Student: The target is the divalent-cation tolerance protein CutA from Acidobacteriota: MRAIVVVTTVGTEEQAYLIAREIVARRQAACVNILPGIRSIYRWKGKICKDGELLLIVKTLDSELNGVQDTIRELHSYELPEILSFNVAYGEPHFLEWIAGSVDKDAPFADEDEEEDEDEIAYAAVDPENV

The starting design is a 64-residue minibinder: SEEERRREREALKIAEKLYERHRHLFEAGNERAIQLLRLFVESFSAGDAELAYRARRALYRLGQ

Computed backbone of the complex, before any changes:
């Protein structure tokens, strides 16, 4: 298994958050960096387009690439989302171990309490009987 | 505002995908799923990314 970086671009902070949060929650990456303030210039359907966007940098393993792609496609608003992966040529060994541990679906994590509470809050917001 | 309209357009595109993924709930008239999808669109459009994320997660769990 090899460490990879996956990149994608999104049009709003809200979309960046949605995708990044879900990738980490599904244990498909150790980390997603959100880099605001990029300018994108490209040709699409015969026209030059110019957009302000955000760049997501996904740090994960190659074994997670399909899951990351599926999550991005599921949550991305674009017709053809940018999804590119790069092999990591070198990483600090403990950092690479952290990446591998973060995507291990069988590993116990101690961060479940906050995530459960947040899901319950959304569910409760649409059902007053559960307040 | 122009920003809010942009967020709403993105929210609706994502919502279409969420509807297709959970079609069985919506075709059955599941009231909770309908409320969660509405909450997702409203919160995403308003710029409340955390609530939008939570609404989507709740919908996903409901469909399992």
């Amino acid at each position: 298994m090899r460490a990879i970086v996956v990149v994608t671009t999104v049009g709003t902070e809200e979309q960046a958050y949605l995708i990044a949060r879900e990738i980490v929650a599904r244990r498909q990456a150790a980390c997603v960096n959100i880099l605001p303030g990029i300018r994108s210039i490209y040709r699409w359907k015969g026209k030059i387009c110019k957009d302000g966007e955000l760049l997501l940098i996904v740090k994960t393993l190659d074994s997670e690439l399909n899951g990351v792609q599926d999550t991005i496609r599921e949550l991305h608003s674009y017709e053809l989302p940018e999804i590119l992966s790069f092999n990591v040529a070198y990483g600090e060994p403990h950092f690479l171990e952290w990446i591998a541990g973060s995507v291990d679906k069988d590993a116990p994590f101690a961060d479940e309490d906050e995530e459960e509470d947040e899901d319950e809050i959304a569910y409760a917001a649409v059902d007053p009987e559960n307040v | 505002s122009e920003e809010e309209r942009r967020r709403e357009r993105e929210a609706l595109k994502i919502a279409e995908k969420l509807y297709e993924r959970h079609r069985h709930l919506f075709e059955a008239g599941n009231e909770r799923a309908i409320q969660l999808l509405r909450l997702f669109v409203e919160s995403f459009s308003a710029g409340d990314a955390e609530l939008a994320y939570r609404a989507r997660r709740a919908l996903y769990r409901l469909g399992q």

Where do they meet?

Tutor: The binder's three helices cover a target helix bearing hydrophobic Leu18 among the charged Glu14, Arg21, Glu22 and Arg26. They also reach target Thr12, the stretch around Glu74 and Ser77, and an acidic tail. All structures here, and all verdicts on binding, are computed rather than measured.

Student: The first step combines Glu10Met, Phe40Tyr and Ala58Glu in the binder. Glu10 hydrogen-bonds to target Thr12, Phe40 rests on target Leu18, and Ala58 grazes target Tyr123. Which way, if any, does binding move?

Tutor: Downward, by prediction. No reliable bound arrangement emerges, and the swaps' effects cannot be separated.

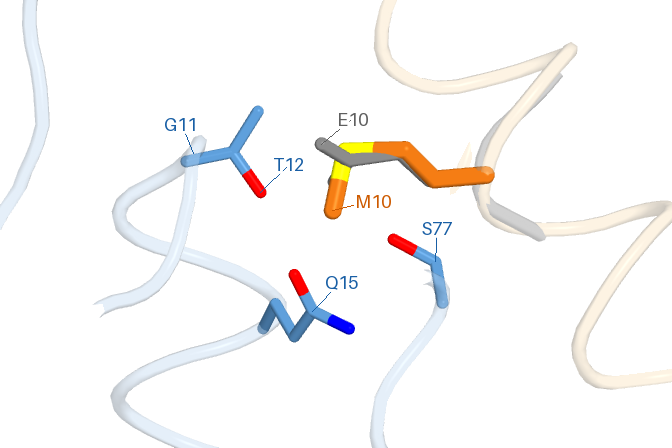
Glu10Met overlaid on the earlier pose, with the old side chain gray, the new one orange, and target Thr12, Gln15 and Ser77 blue. Each close-up shows one of several predicted models, with close polar atoms joined by dashes; a bond that most other predictions lack is treated as absent in the text.

Student: Binder Phe44 lies against target Glu14 and Gln15. Does Phe44Gln improve affinity?

Tutor: No, predicted affinity drops, and the binder's placement becomes uncertain. Polar glutamine probably cannot replace the ring's broad packing surface.

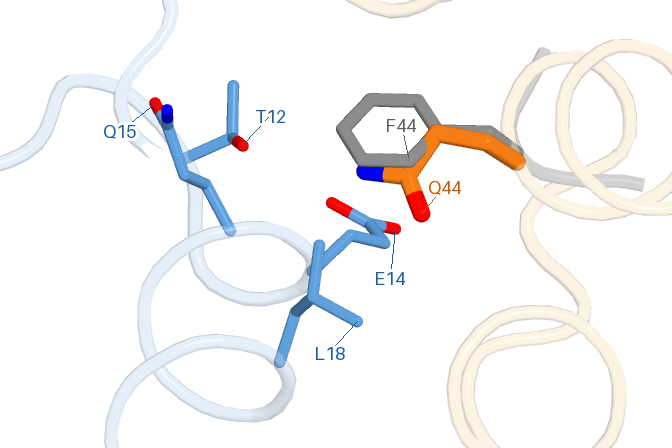
Phe44Gln beside target Glu14, Gln15 and Leu18.

Student: Binder Lys17 hydrogen-bonds to the target backbone at Arg73 and His76, as binder Arg32 does at Tyr123. Do Lys17His and Arg32Pro make the binder less effective?

Tutor: Yes, it is predicted to be less effective, with no clear docking position. Histidine may lack lysine's reach, or proline may disturb the second helix.

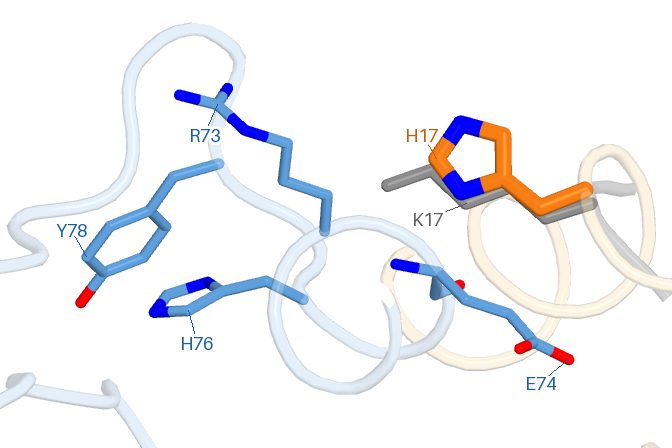
Lys17His near target Arg73, His76 and Tyr78.

Student: Should I prioritize Glu10Arg with Tyr60Leu and Leu62Glu? Glu10 touches target Thr12 and Ser77, while Tyr60 and Leu62 only brush target Arg26 and Tyr123, respectively.

Tutor: No, expected binding falls. The modelled complex is too uncertain to show which swap is responsible.

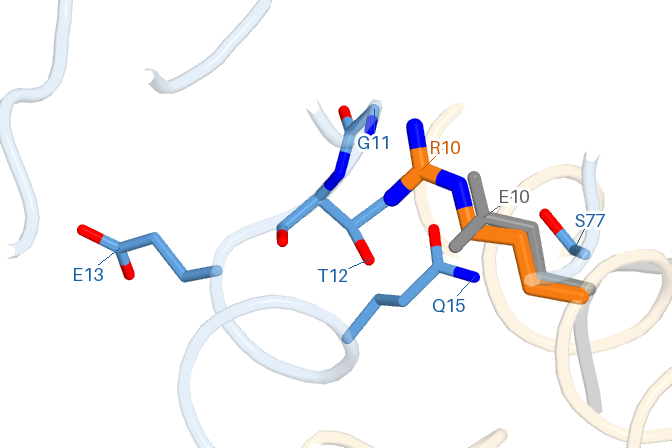
Glu10Arg overlaid on the earlier pose, near target Thr12, Glu13 and Ser77.

Student: Binder Gln35 leans on target Val126. Does Gln35Lys retain, exceed or fall short of the starting design's binding?

Tutor: It retains it, as modelled. Lysine still meets Val126, presumably through its carbon chain, and extra contacts elsewhere bring no clear benefit. The swap is not kept.

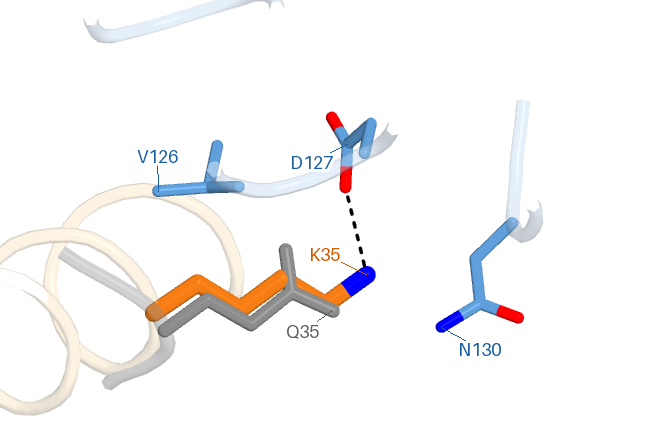
Gln35Lys beside target Val126 and Asp127.

Student: Where does Glu10Arg alone move binding, given Glu10's hydrogen bond to target Thr12?

Tutor: Downward in the prediction, with no dependable placement, so this swap hurts by itself. A long, positive side chain may fit poorly beside target Thr12 and Ser77.

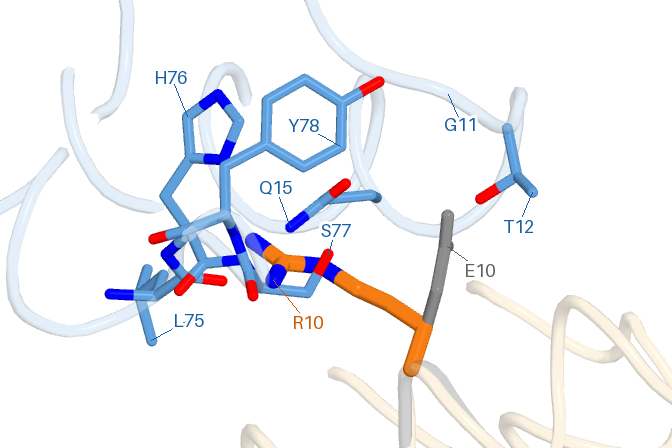
Glu10Arg overlaid on the earlier pose, near target Thr12, Gln15 and Ser77.

Student: Does Gln35Arg, at the position touching target Val126, improve affinity?

Tutor: No, computed affinity is steady. Arg35 finds no lasting partner, and binder Arg32 loses contacts with the target's tail, suggesting that this edge contributes little.

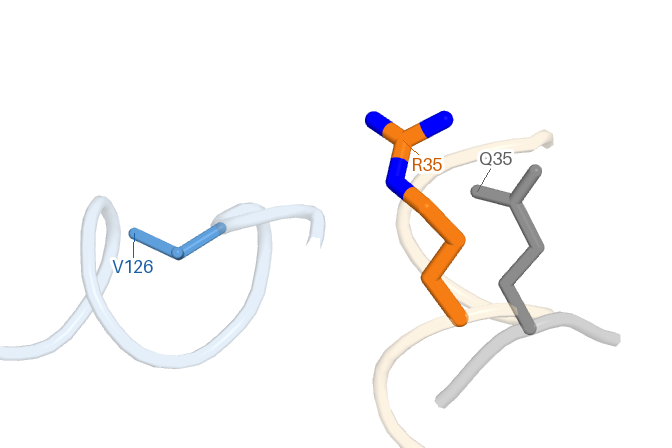
Gln35Arg with target Val126.

Student: Binder Arg57 forms salt bridges with target Glu22 and Glu115. Does Arg57Ile weaken binding?

Tutor: Yes, predicted binding is weaker, and no convincing complex forms. Isoleucine cannot pair with those acids, which probably explains the loss.

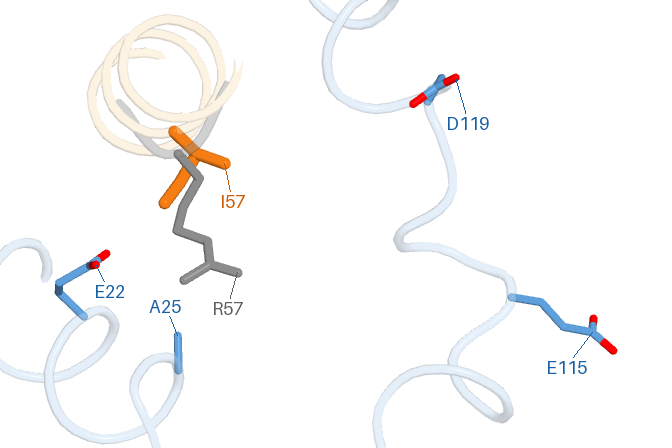
Arg57Ile near target Glu22 and Glu115.

Student: Binder Arg56 pairs with target Glu22 and Glu74, close to the positive target Arg26. Should I prioritize Arg56Tyr?

Tutor: Yes, predicted binding rises greatly. Tyr56 packs against target Leu18, Glu22 and Leu75, and hydrogen-bonds to Glu22, Arg26 and Glu74. A neutral ring with a hydroxyl seems to suit this patch of mixed charges, covering hydrophobic surface and keeping polar partners without repelling Arg26. This becomes the best design so far.

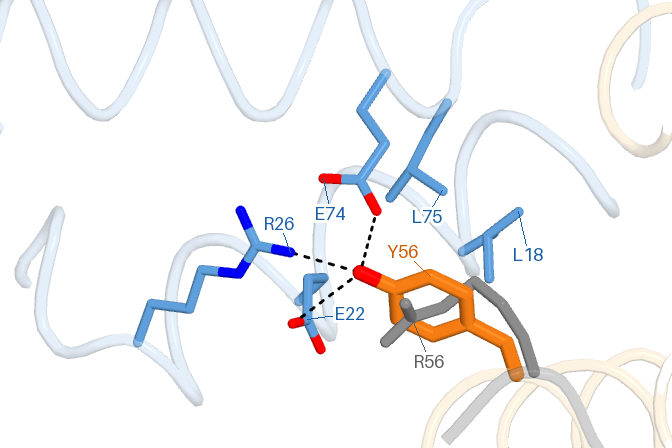
Arg56Tyr among target Leu18, Glu22, Arg26, Glu74 and Leu75.

Student: Binder Tyr53 lies across target Tyr17, Leu18 and Arg21 and hydrogen-bonds to Glu22. Binder Ala55 skims target Ala122, and binder Arg57 pairs with Glu22. How does a variant with Tyr53His, Ala55Val and Arg57Thr compare with the best design so far?

Tutor: Its predicted binding falls far short, and its placement is unreliable. Shrinking the ring and removing the salt bridge are plausible causes, though neither is isolated here.

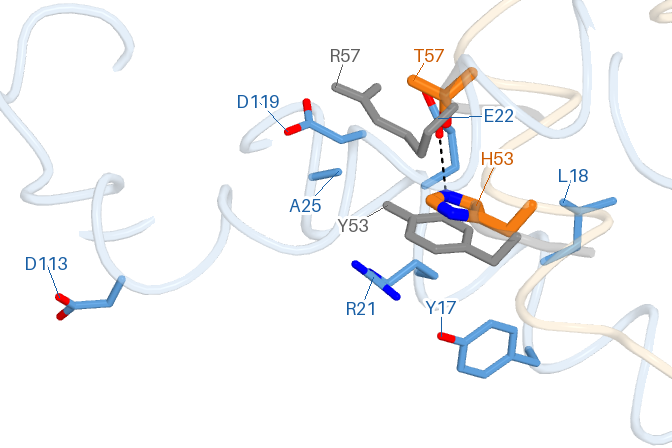
Tyr53His and Arg57Thr near target Tyr17, Leu18, Arg21 and Glu22.

Student: Binder Ile34 has no regular target contact. Which way does Ile34Val move binding?

Tutor: Predicted binding stays put. Valine has no partner either, so trimming this side chain probably leaves the interface alone.

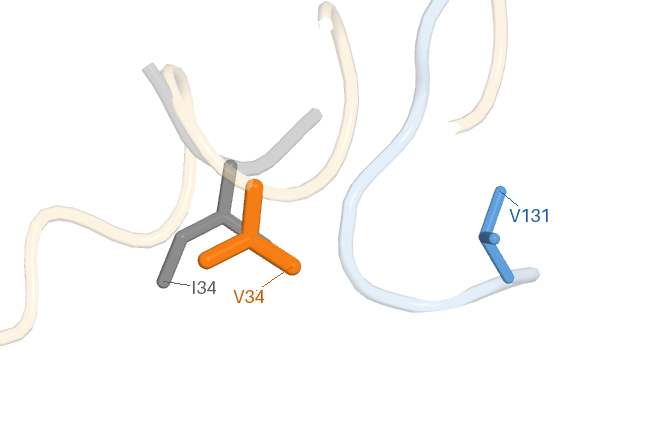
Ile34Val with target Val131.

Student: Binder Arg21 touches target Glu74, and binder Gln35 touches target Val126. Do Arg21Tyr and Gln35Ile improve affinity?

Tutor: No, modelled affinity drops. Ile35 still meets Val126, but Tyr21 loses Glu74. Since position 35 tolerates other swaps, removing the positive charge near Glu74 is the likelier cause.

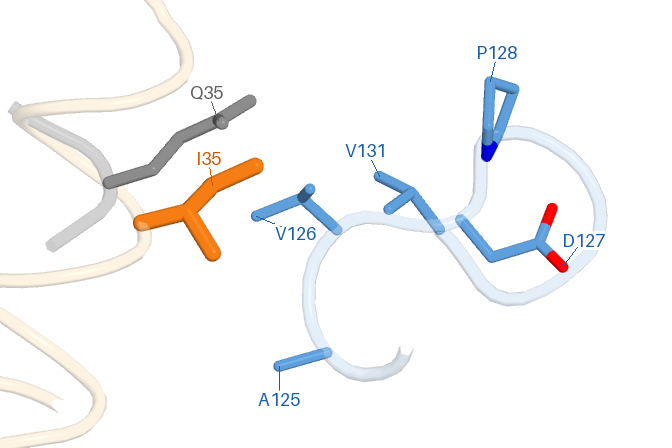
Gln35Ile near target Ala125, Val126 and Asp127.

Student: Binder Glu10 now hydrogen-bonds to target Ser77, and binder His22 has no steady partner. Binder Glu50 hydrogen-bonds to target Tyr17 and pairs with target Arg21. Do Glu10Ala, His22Tyr and Glu50Lys make the binder less effective?

Tutor: No, it is predicted to be about equally effective, and the swaps are not kept. Ala10 and Lys50 hardly reach the target, and Tyr22 stays free. The lost polar contacts may be worth little, perhaps because water competes for them, or the swaps may offset one another.

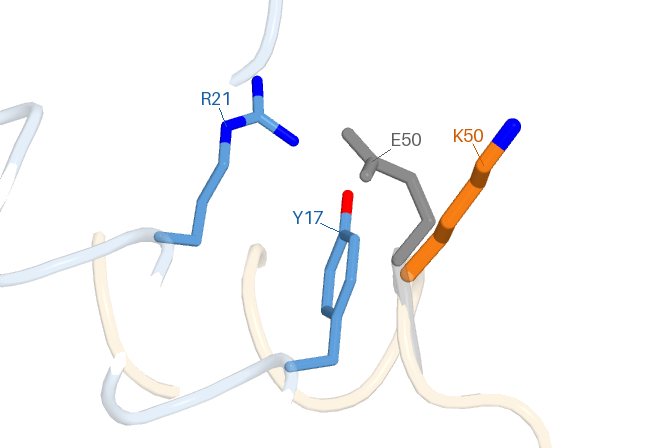
Glu50Lys near target Tyr17 and Arg21.

Student: Binder Glu3 has no lasting target contact, while binder Tyr60 now rests against target Arg26. Should I prioritize Glu3Arg with Tyr60Arg?

Tutor: Yes, expected binding rises, and both swaps carry forward. Arg60 forms a salt bridge with target Glu22, despite nearby Arg26, and Arg3 just brushes target Glu13. Added positive charge plausibly suits this acidic target, but neither swap can take sole credit.

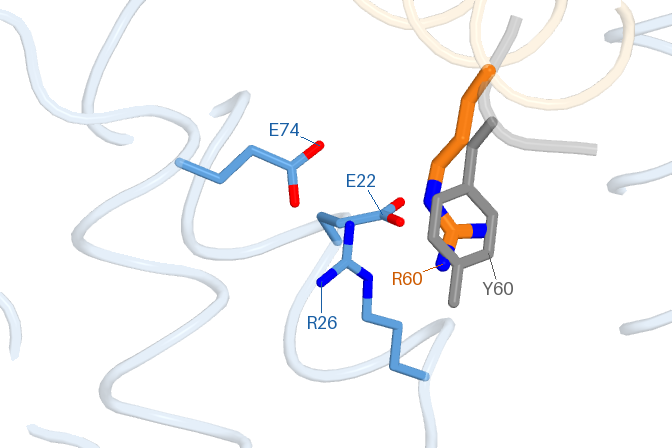
Tyr60Arg near target Glu22, Arg26 and Glu74.

Student: This step combines Glu10Leu, Glu31Asp and Arg60Ile. Glu10 touches target Thr12 and Ser77, Glu31 has no steady partner, and Arg60 pairs with target Glu22. Does binding match, exceed or fall short of the best design so far?

Tutor: It falls far short in the prediction. Leu10 keeps only Thr12, Asp31 stays free, and Ile60 scarcely reaches Glu22. Losing the salt bridge and loosening the first helix's hold around Ser77 may both contribute.

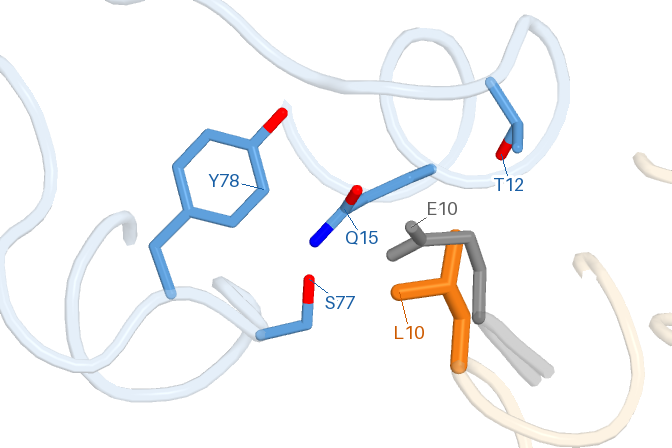
Glu10Leu near target Thr12, Gln15 and Ser77.

Student: Binder Phe40 covers target Leu18, binder Glu50 engages target Tyr17 and Arg21, and binder Arg60 pairs with target Glu22. Where do Phe40Trp, Glu50Tyr and Arg60His take binding?

Tutor: Sharply downward, as computed. Trp40 still meets Leu18 and Tyr50 meets Tyr17, but the salt bridges from positions 50 and 60 disappear. Since an earlier step tolerates losing Glu50, I suspect the loss of Arg60 or the bulk of the new rings.

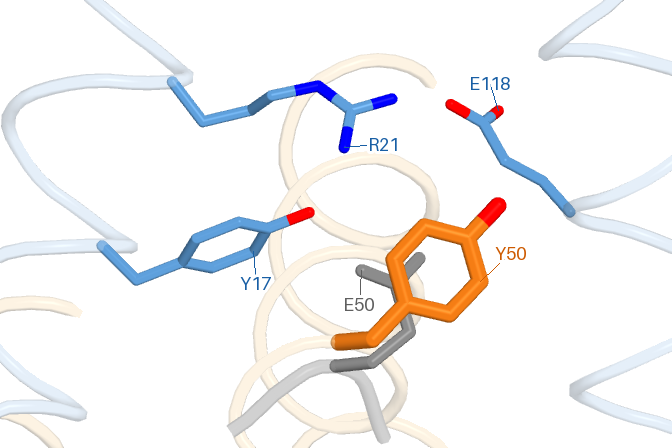
Glu50Tyr near target Tyr17, Arg21 and Glu118.

Student: Binder Lys13 lies against target Ser77, while binder Glu20 and Leu51 lack steady target contacts. Do Lys13Gln, Glu20Arg and Leu51Gln improve affinity?

Tutor: Yes, predicted affinity improves, and all three carry forward. Gln13 keeps Ser77, Gln51 stays free, and Arg20 forms a salt bridge with target Glu79. Binder Lys17 also gains a hydrogen bond to the backbone of target Tyr78. The new charge pair is a plausible cause, though it is not tested alone.

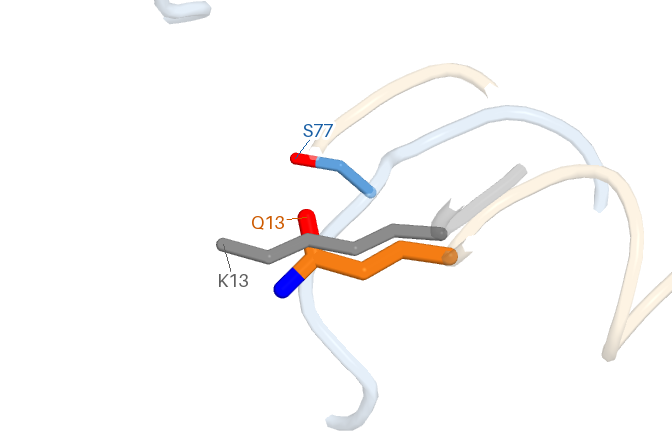
Lys13Gln beside target Ser77.

Student: Binder Glu10 now hydrogen-bonds to target Thr12 and Gln15, and binder Gln13 touches target Ser77. Do Glu10Pro and Gln13Arg make the binder less effective?

Tutor: Yes, modelled binding weakens. Arg13 keeps Ser77, but Pro10 makes only glancing contact, and binder Arg6 lets go of target Gly11 and Thr12. Proline cannot make glutamate's hydrogen bonds and may also distort the first helix.

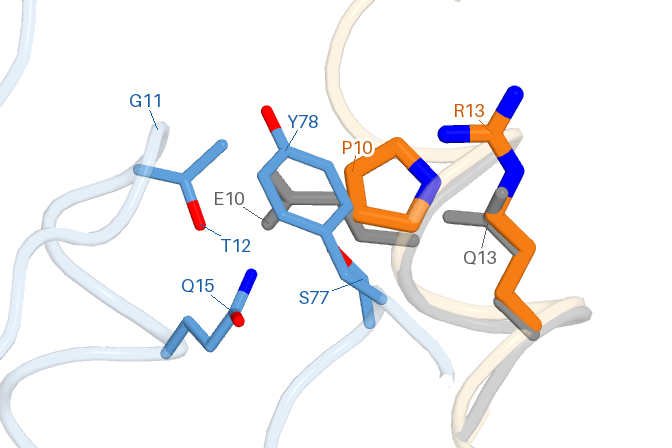
Glu10Pro and Gln13Arg near target Gly11, Thr12, Gln15 and Ser77.

Student: Binder Arg54 touches target Tyr123 and sits near the like charge of target Arg21. Does Arg54Asn retain, exceed or fall short of the current binding?

Tutor: It retains it, by prediction, and is not adopted. Asn54 touches target Ile121 instead. Any relief from repulsion may be offset elsewhere, as binder Tyr56 loses its hydrogen bond to target Glu22.

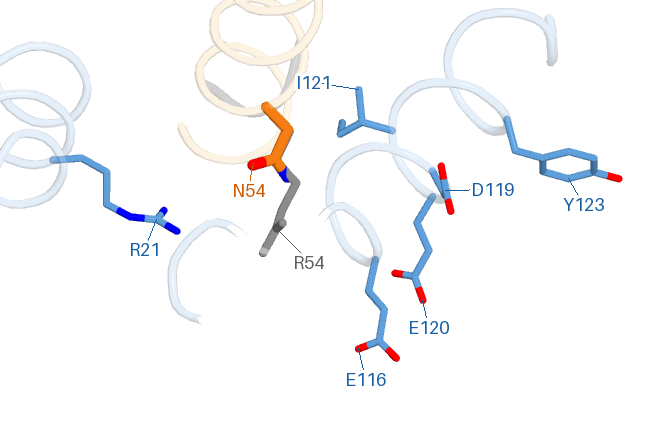
Arg54Asn near target Arg21, Ile121 and Tyr123.

Student: Which design is best overall?

Tutor: The one carrying Glu3Arg, Lys13Gln, Glu20Arg, Leu51Gln, Arg56Tyr and Tyr60Arg. Its interface is confidently modelled, and it is predicted to bind far better than the start: SERERRREREALQIAEKLYRRHRHLFEAGNERAIQLLRLFVESFSAGDAEQAYRAYRALRRLGQ

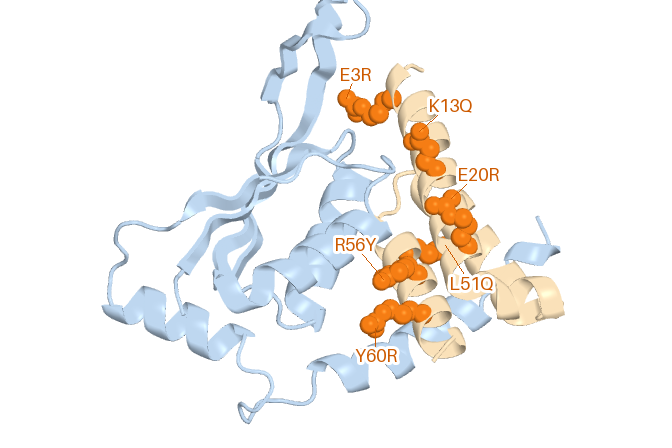
The whole final complex, with the target pale blue, the binder pale orange, and side chains that differ from the start as orange spheres.

Student: What does this target want from a binder?

Tutor: The predictions favor aromatic packing around target Leu18, Glu22 and Leu75. The clearest case is binder Tyr56, whose ring and hydroxyl serve a spot where opposite charges meet hydrophobic surface. Phe44 also has support from a single swap, while the evidence for Phe40 and Tyr53 comes from combined swaps.

Around that center, they favor long, positive binder side chains: Arg57 and Arg60 facing target Glu22, Arg21 facing target Glu74, Arg20 facing target Glu79, and Lys17 reaching the target backbone around His76. Of these, only Arg57 is tested alone. Binder Glu10 suits the polar patch at target Thr12, Gln15 and Ser77, although alanine is tolerated in one combination.

They disfavor giving up those rings or positive charges, putting arginine at position 10 and, less certainly, putting large hydrophobic residues there or proline in the helices. Binder positions 34, 35 and 54 appear to leave room for variation.